Substitutions in a minibinder against an SseB N-terminal domain-containing protein

The binder covers a patch of strands, loops and short helical stretches, where aromatic and methionine side chains lie alongside exposed backbone and a charged loop. This surface belongs to the target, an SseB protein N-terminal domain-containing protein from Actinomycetes. All structures and binding outcomes here are computed, and none has been tested by experiment.

Target sequence: MPKKRPSKRPGRAPRPVGLPAAALPASTLPPEQRLGAALARQDAAAVAFALRNDHVIVPLLPVEGEPQVRVFRRGEADKYMLLLFSAPENYAAMTPQEPEHRVLAYDGETLRDFLEQNIGVLEAVWFDVAGPYAMQAEPQDVLDALRLPREGADPAAGDDAQA

Starting binder, 79 residues: MTELEKKLLEFFEYNIKTLKGILKEYSKKGEENSINYKSSKEFLKIMQEDYNLVKKHIKEGWTDEQLKEKFASLVSKKQ

Each design modifies the baseline, meaning the best binder so far, and is compared with it.

Binder Lys70, on the third helix, forms a salt bridge with target Glu76 but lies near the like-charged Arg73. Would Lys70→Tyr make a stronger or a weaker candidate for binding? Far weaker, the prediction says. No reliable pose emerges, possibly because the attraction to Glu76 matters more than any repulsion from Arg73.

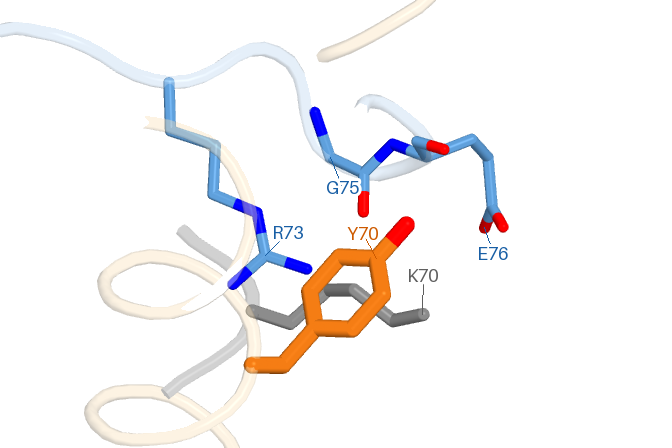
Lys70→Tyr on the baseline pose, with the old side chain gray, the new one orange, and target Arg73, Gly75 and Glu76 blue. Each close-up shows one of several predicted models, with close polar atoms joined by dashes; only those that persist from model to model count as bonds in the text.

Is Lys70→Leu, which replaces the same partner of target Glu76, worse at binding than the baseline? Yes, it is predicted to be much worse. Its placement is again uncertain. Aromatic and aliphatic replacements fare alike, which points to the missing positive charge.

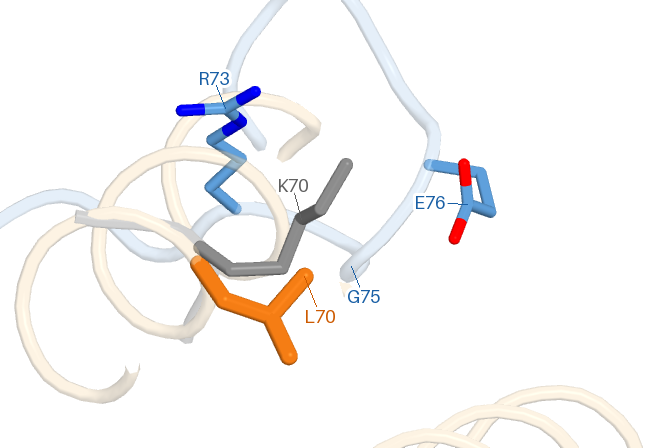
Lys70→Leu on the baseline pose, beside target Arg73, Gly75 and Glu76.

Binder Asn15, on the first helix, hydrogen-bonds to the backbone of target Met94. What does Asn15→His do to binding? It sharply weakens predicted binding. There is no dependable pose to inspect, but a rigid ring may fit poorly so close to the target's backbone.

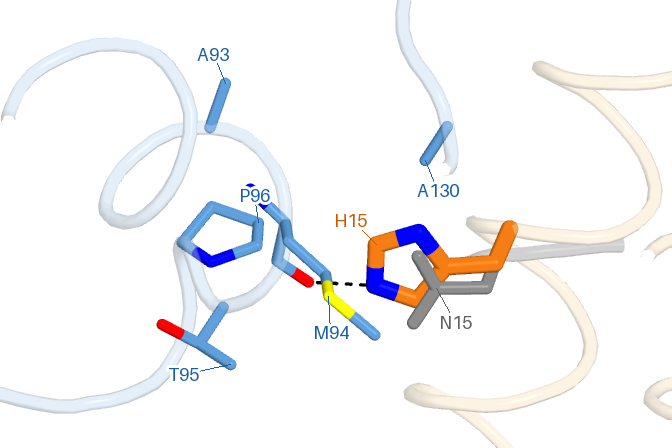
Asn15→His near target Ala93, Met94, Thr95 and Ala130.

Binder Phe71, on the third helix, has no lasting contact with the target. Is the Phe71→His design predicted to be the better binder? No, far worse. The histidine only grazes target Val71, Phe72 and Arg73, and the binder shifts. Its Phe11 and Tyr14 gain contacts, but Lys70 loses the salt bridge to target Glu76, which may explain the drop.

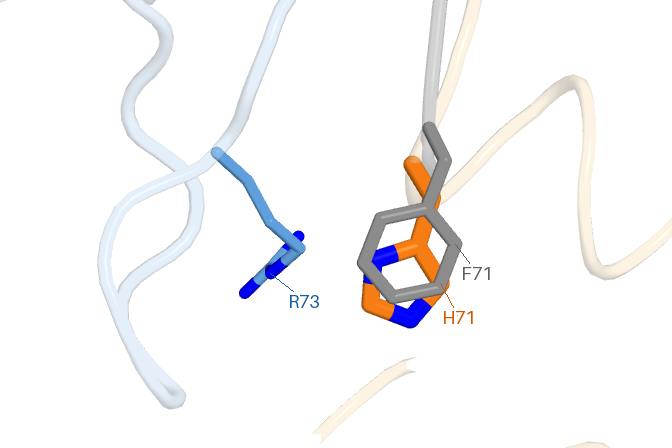
Phe71→His near target Arg73, with the old binder overlaid on the new pose.

Binder Ser73, on the third helix, rests against target Phe72, while Lys78 in the binder's tail has no steady partner. Does a design with Ser73→Ala and Lys78→Ala bind less well than the baseline? No, it is predicted to bind better, and it becomes the baseline. Ala73 brushes target Leu61, Arg70 and Val71, Ala78 skims target Phe114 and Gln117, and the backbone of binder Asn36 gains a hydrogen bond to target Gln42. These contacts do not reveal which substitution helps.

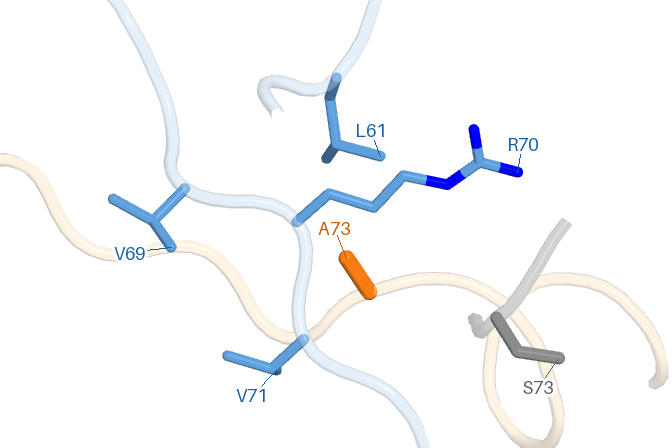
Ser73→Ala near target Leu61, Arg70 and Val71, with the old binder overlaid on the new pose.

Binder Phe43, on the second helix, nestles among target Leu83, Met94, Trp126 and Val129. Does Phe43→Arg favor binding or disfavor it? The model strongly disfavors it. The binder cannot be placed with confidence, probably because burying a charge among hydrophobic side chains is costly.

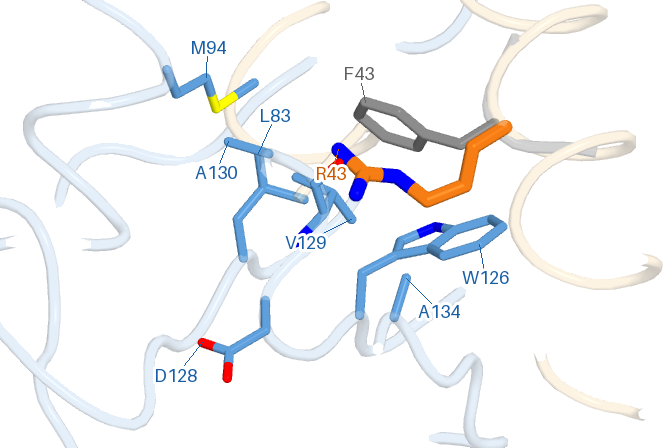
Phe43→Arg on the baseline pose, among target Leu83, Met94, Trp126 and Val129.

Binder Ala73 lightly touches target Leu61, Arg70 and Val71, and Lys77 in the tail holds no stable contact. Would Ala73→Ser with Lys77→Val give a stronger or a weaker candidate? Stronger, by prediction, and both are carried forward. The restored serine hydrogen-bonds to target Arg70 and Val71, and the backbone of binder Ser76 bonds to target Glu98. Val77 finds no steady partner. This baseline differs from the start only at positions 77 and 78, so replacing the two lysines appears to help, perhaps by changing how the tail settles.

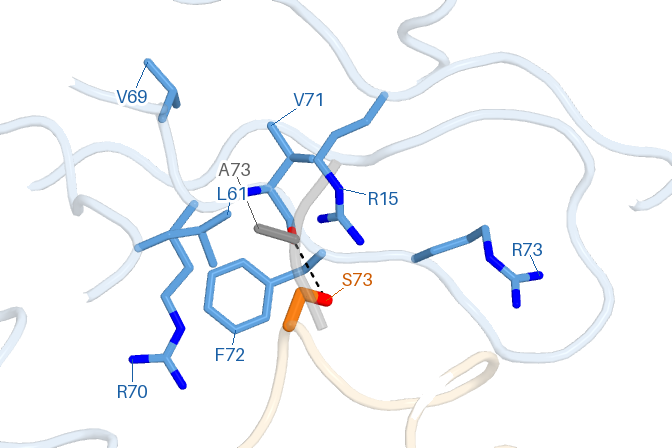
Ala73→Ser near target Arg70, Val71, Phe72 and Arg73.

Binder Ser73 now bonds to target Arg70 and Val71, while its neighbor Ala72 has no regular contact. Is a design with Ala72→Pro and Ser73→Pro worse at binding? No, the predictions are comparable, and the baseline stays. Pro72 grazes target Arg15 and Arg73. Pro73 keeps the backbone bond to Arg70 and leans on target Val71 and Phe72, while binder Ser76 loses its bond to Glu98. Proline usually disrupts helices, but may be tolerated this near the end of one.

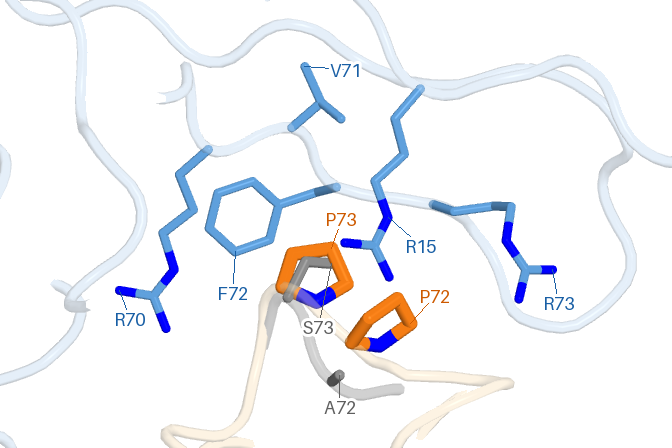
Ala72→Pro and Ser73→Pro near target Arg15, Arg70, Val71, Phe72 and Arg73.

On the second helix, binder Asn36 hydrogen-bonds to target Leu39, Gln42 and Ala134 and touches Tyr133, while binder Ile46 meets target Arg74, Met81 and Trp126. What do Asn36→His and Ile46→Val do to binding? Nothing notable in the prediction, so neither is kept. His36 bonds to the backbone of Leu39, Tyr133 and Ala134, and the shorter Val46 loses Trp126. Binder Glu42 and Glu49 gain salt bridges to Arg74, so gains and losses may cancel.

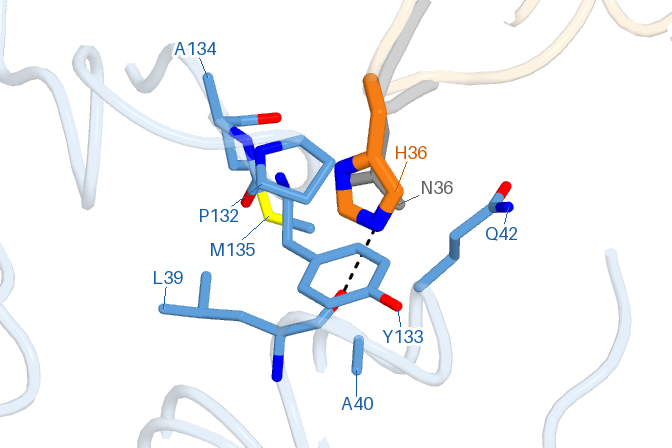
Asn36→His near target Leu39, Gln42, Tyr133 and Ala134.

In this baseline, binder Phe43 sits against target Met94, Trp126 and Val129. Is the Phe43→Leu design predicted to be the better binder? No, it is much worse. Leucine retains Trp126 and Val129 but no longer reaches Met94, suggesting that this patch needs the ring's size and shape as well as its hydrophobicity.

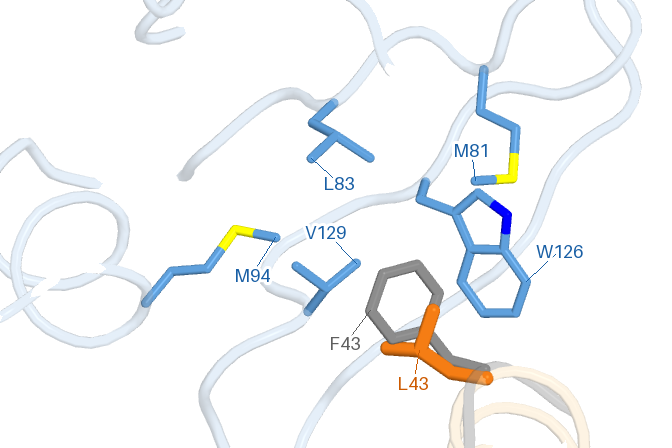
Phe43→Leu among target Met81, Leu83, Met94, Trp126 and Val129.

Binder Asn36 bonds to target Leu39, Gln42 and Ala134, and Leu53, farther along the same helix, lies against target Gly75 and Glu76. Does a design with Asn36→Ser and Leu53→Ile bind less well? No, it is expected to bind about as well, and the baseline stands. Ser36 keeps its contacts with target Gln42 and Tyr133 but loses the bonds to Leu39 and Ala134, which therefore seem dispensable here. Ile53 touches only Gly75.

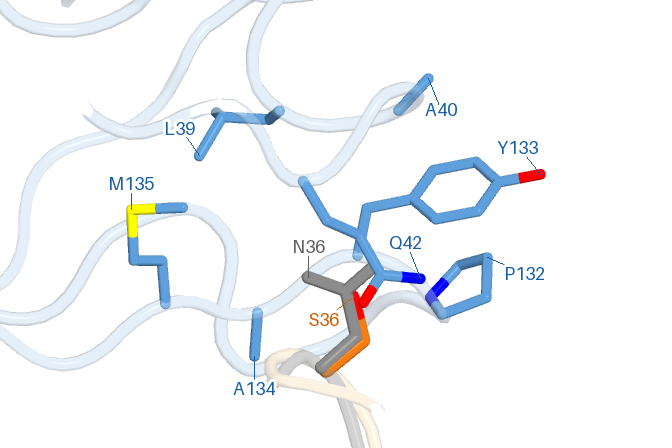
Asn36→Ser near target Leu39, Gln42, Tyr133 and Ala134.

Binder Leu74, on the third helix, touches target Phe72 and bonds through its backbone to target Arg70. Does Leu74→Tyr favor binding or disfavor it? It favors predicted binding and joins the baseline. Tyrosine lies against both Phe72 and Arg73 of the target. Binder Glu69 gains a backbone bond to Arg73, binder Phe71 meets target Gly75, and binder Ser73 gives up its bonds to Arg70 and Val71 while settling onto Phe72. The broad ring plausibly seats the helix better along this loop.

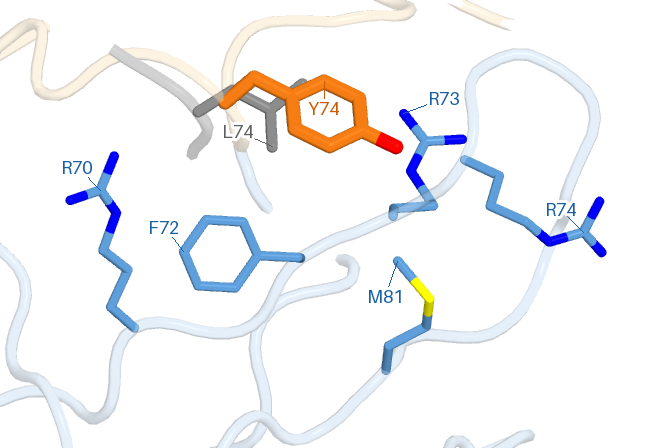
Leu74→Tyr near target Arg70, Phe72 and Arg73.

Binder Lys70 touches target Gly75 and pairs with Glu76, while binder Ser73 touches target Phe72 and bonds to the backbone of Arg73. Would Lys70→Tyr with Ser73→Phe make a stronger or a weaker candidate? Weaker, as modelled, so both are dropped. Tyr70 hydrogen-bonds to Glu76, and Phe73 reaches target Val17, Val71 and Tyr80. Losing the salt bridge is a likely cause, given the earlier substitutions at position 70, though Phe73 may contribute.

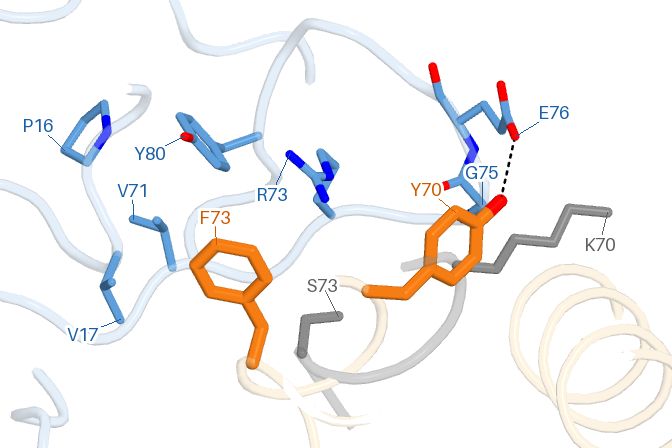
Lys70→Tyr and Ser73→Phe near target Val17, Val71, Gly75, Glu76 and Tyr80.

Binder Asn15 still bonds to the backbone of target Met94. Is the Asn15→Met design worse at binding than the baseline? No, they are computed to be comparable, and asparagine stays. Methionine lies against target Met94 and Ala130, and binder Tyr14 and Phe43 gain contacts. Packing by a flexible side chain can apparently make up for the hydrogen bond, where histidine's ring cannot.

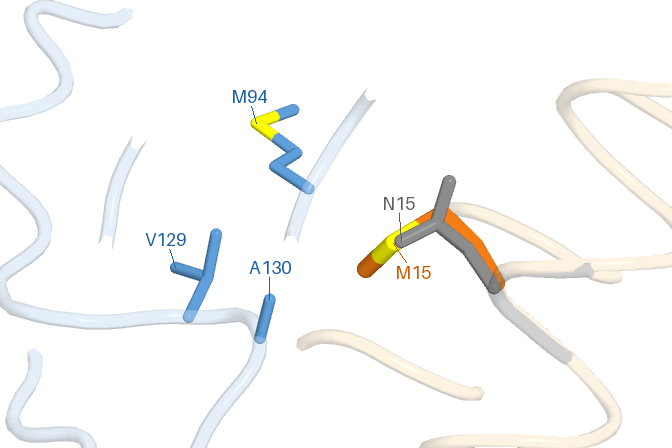
Asn15→Met near target Met94, Val129 and Ala130.

Binder Tyr14, on the first helix, rests on target Pro96 and bonds to the backbone of Ala93. What does Tyr14→Phe do to binding? Predicted binding holds steady, and the baseline is unchanged. The ring still meets Pro96, so the lost hydroxyl and its bond seem to add little.

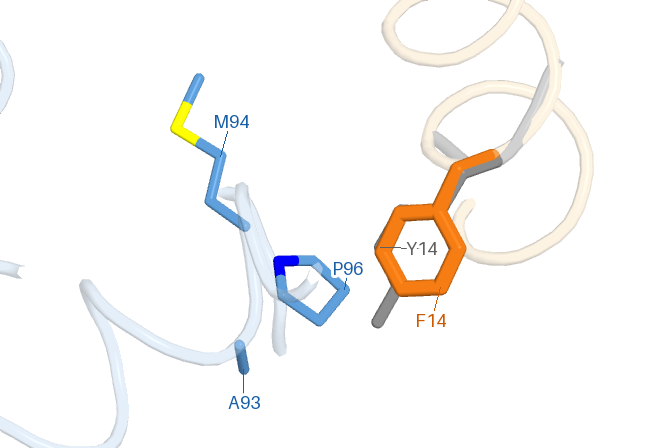
Tyr14→Phe near target Ala93, Met94 and Pro96.

Binder Ile22, also on the first helix, covers target Gly131 and Pro132. Is the Ile22→Leu design predicted to be the better binder? No, it is about equal and is not adopted. Leucine keeps only Gly131, but binder Thr18 and Tyr26 pick up target Ala130 and Tyr133 respectively, which may compensate.

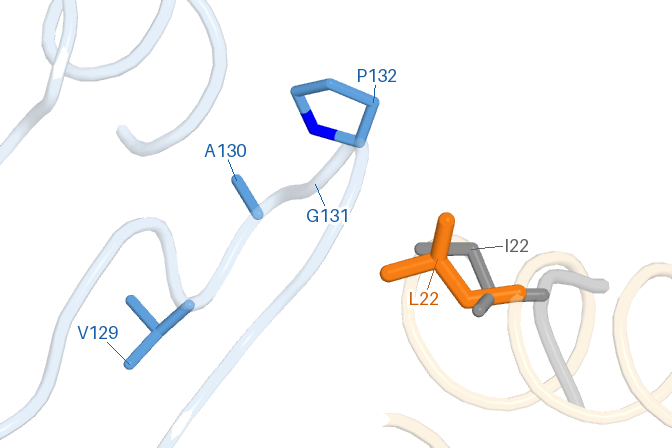
Ile22→Leu near target Ala130, Gly131 and Pro132.

The best design overall carries Leu74→Tyr, Lys77→Val and Lys78→Ala. It is predicted to bind far better than the start, with a confidently modelled interface.

Final sequence: MTELEKKLLEFFEYNIKTLKGILKEYSKKGEENSINYKSSKEFLKIMQEDYNLVKKHIKEGWTDEQLKEKFASYVSVAQ

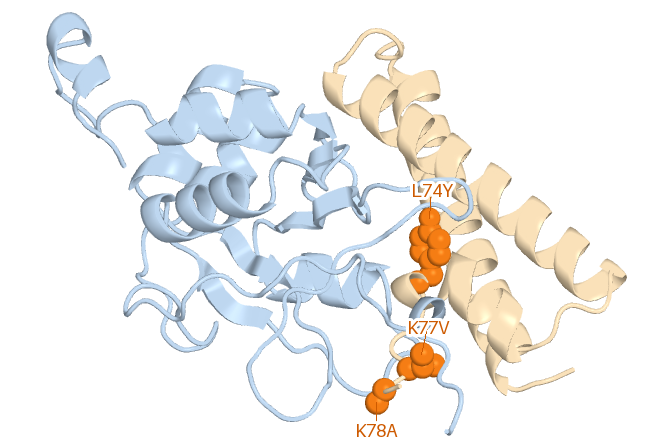
The final complex, with the target pale blue, the binder pale orange, and side chains that differ from the start as orange spheres.

For this target, the predictions favor a binder with phenylalanine at position 43 against target Met94, Trp126 and Val129, a positive side chain at 70 to pair with target Glu76, and tyrosine at 74 along target Phe72 and Arg73. They also favor keeping binder Phe71, using asparagine or methionine at 15, and placing small nonpolar residues at 77 and 78 together. Binder positions 14, 22, 36, 46 and 53 tolerate the modest changes tried. The predictions argue against arginine or leucine at 43, histidine at 15 or 71, and removing the charge at 70.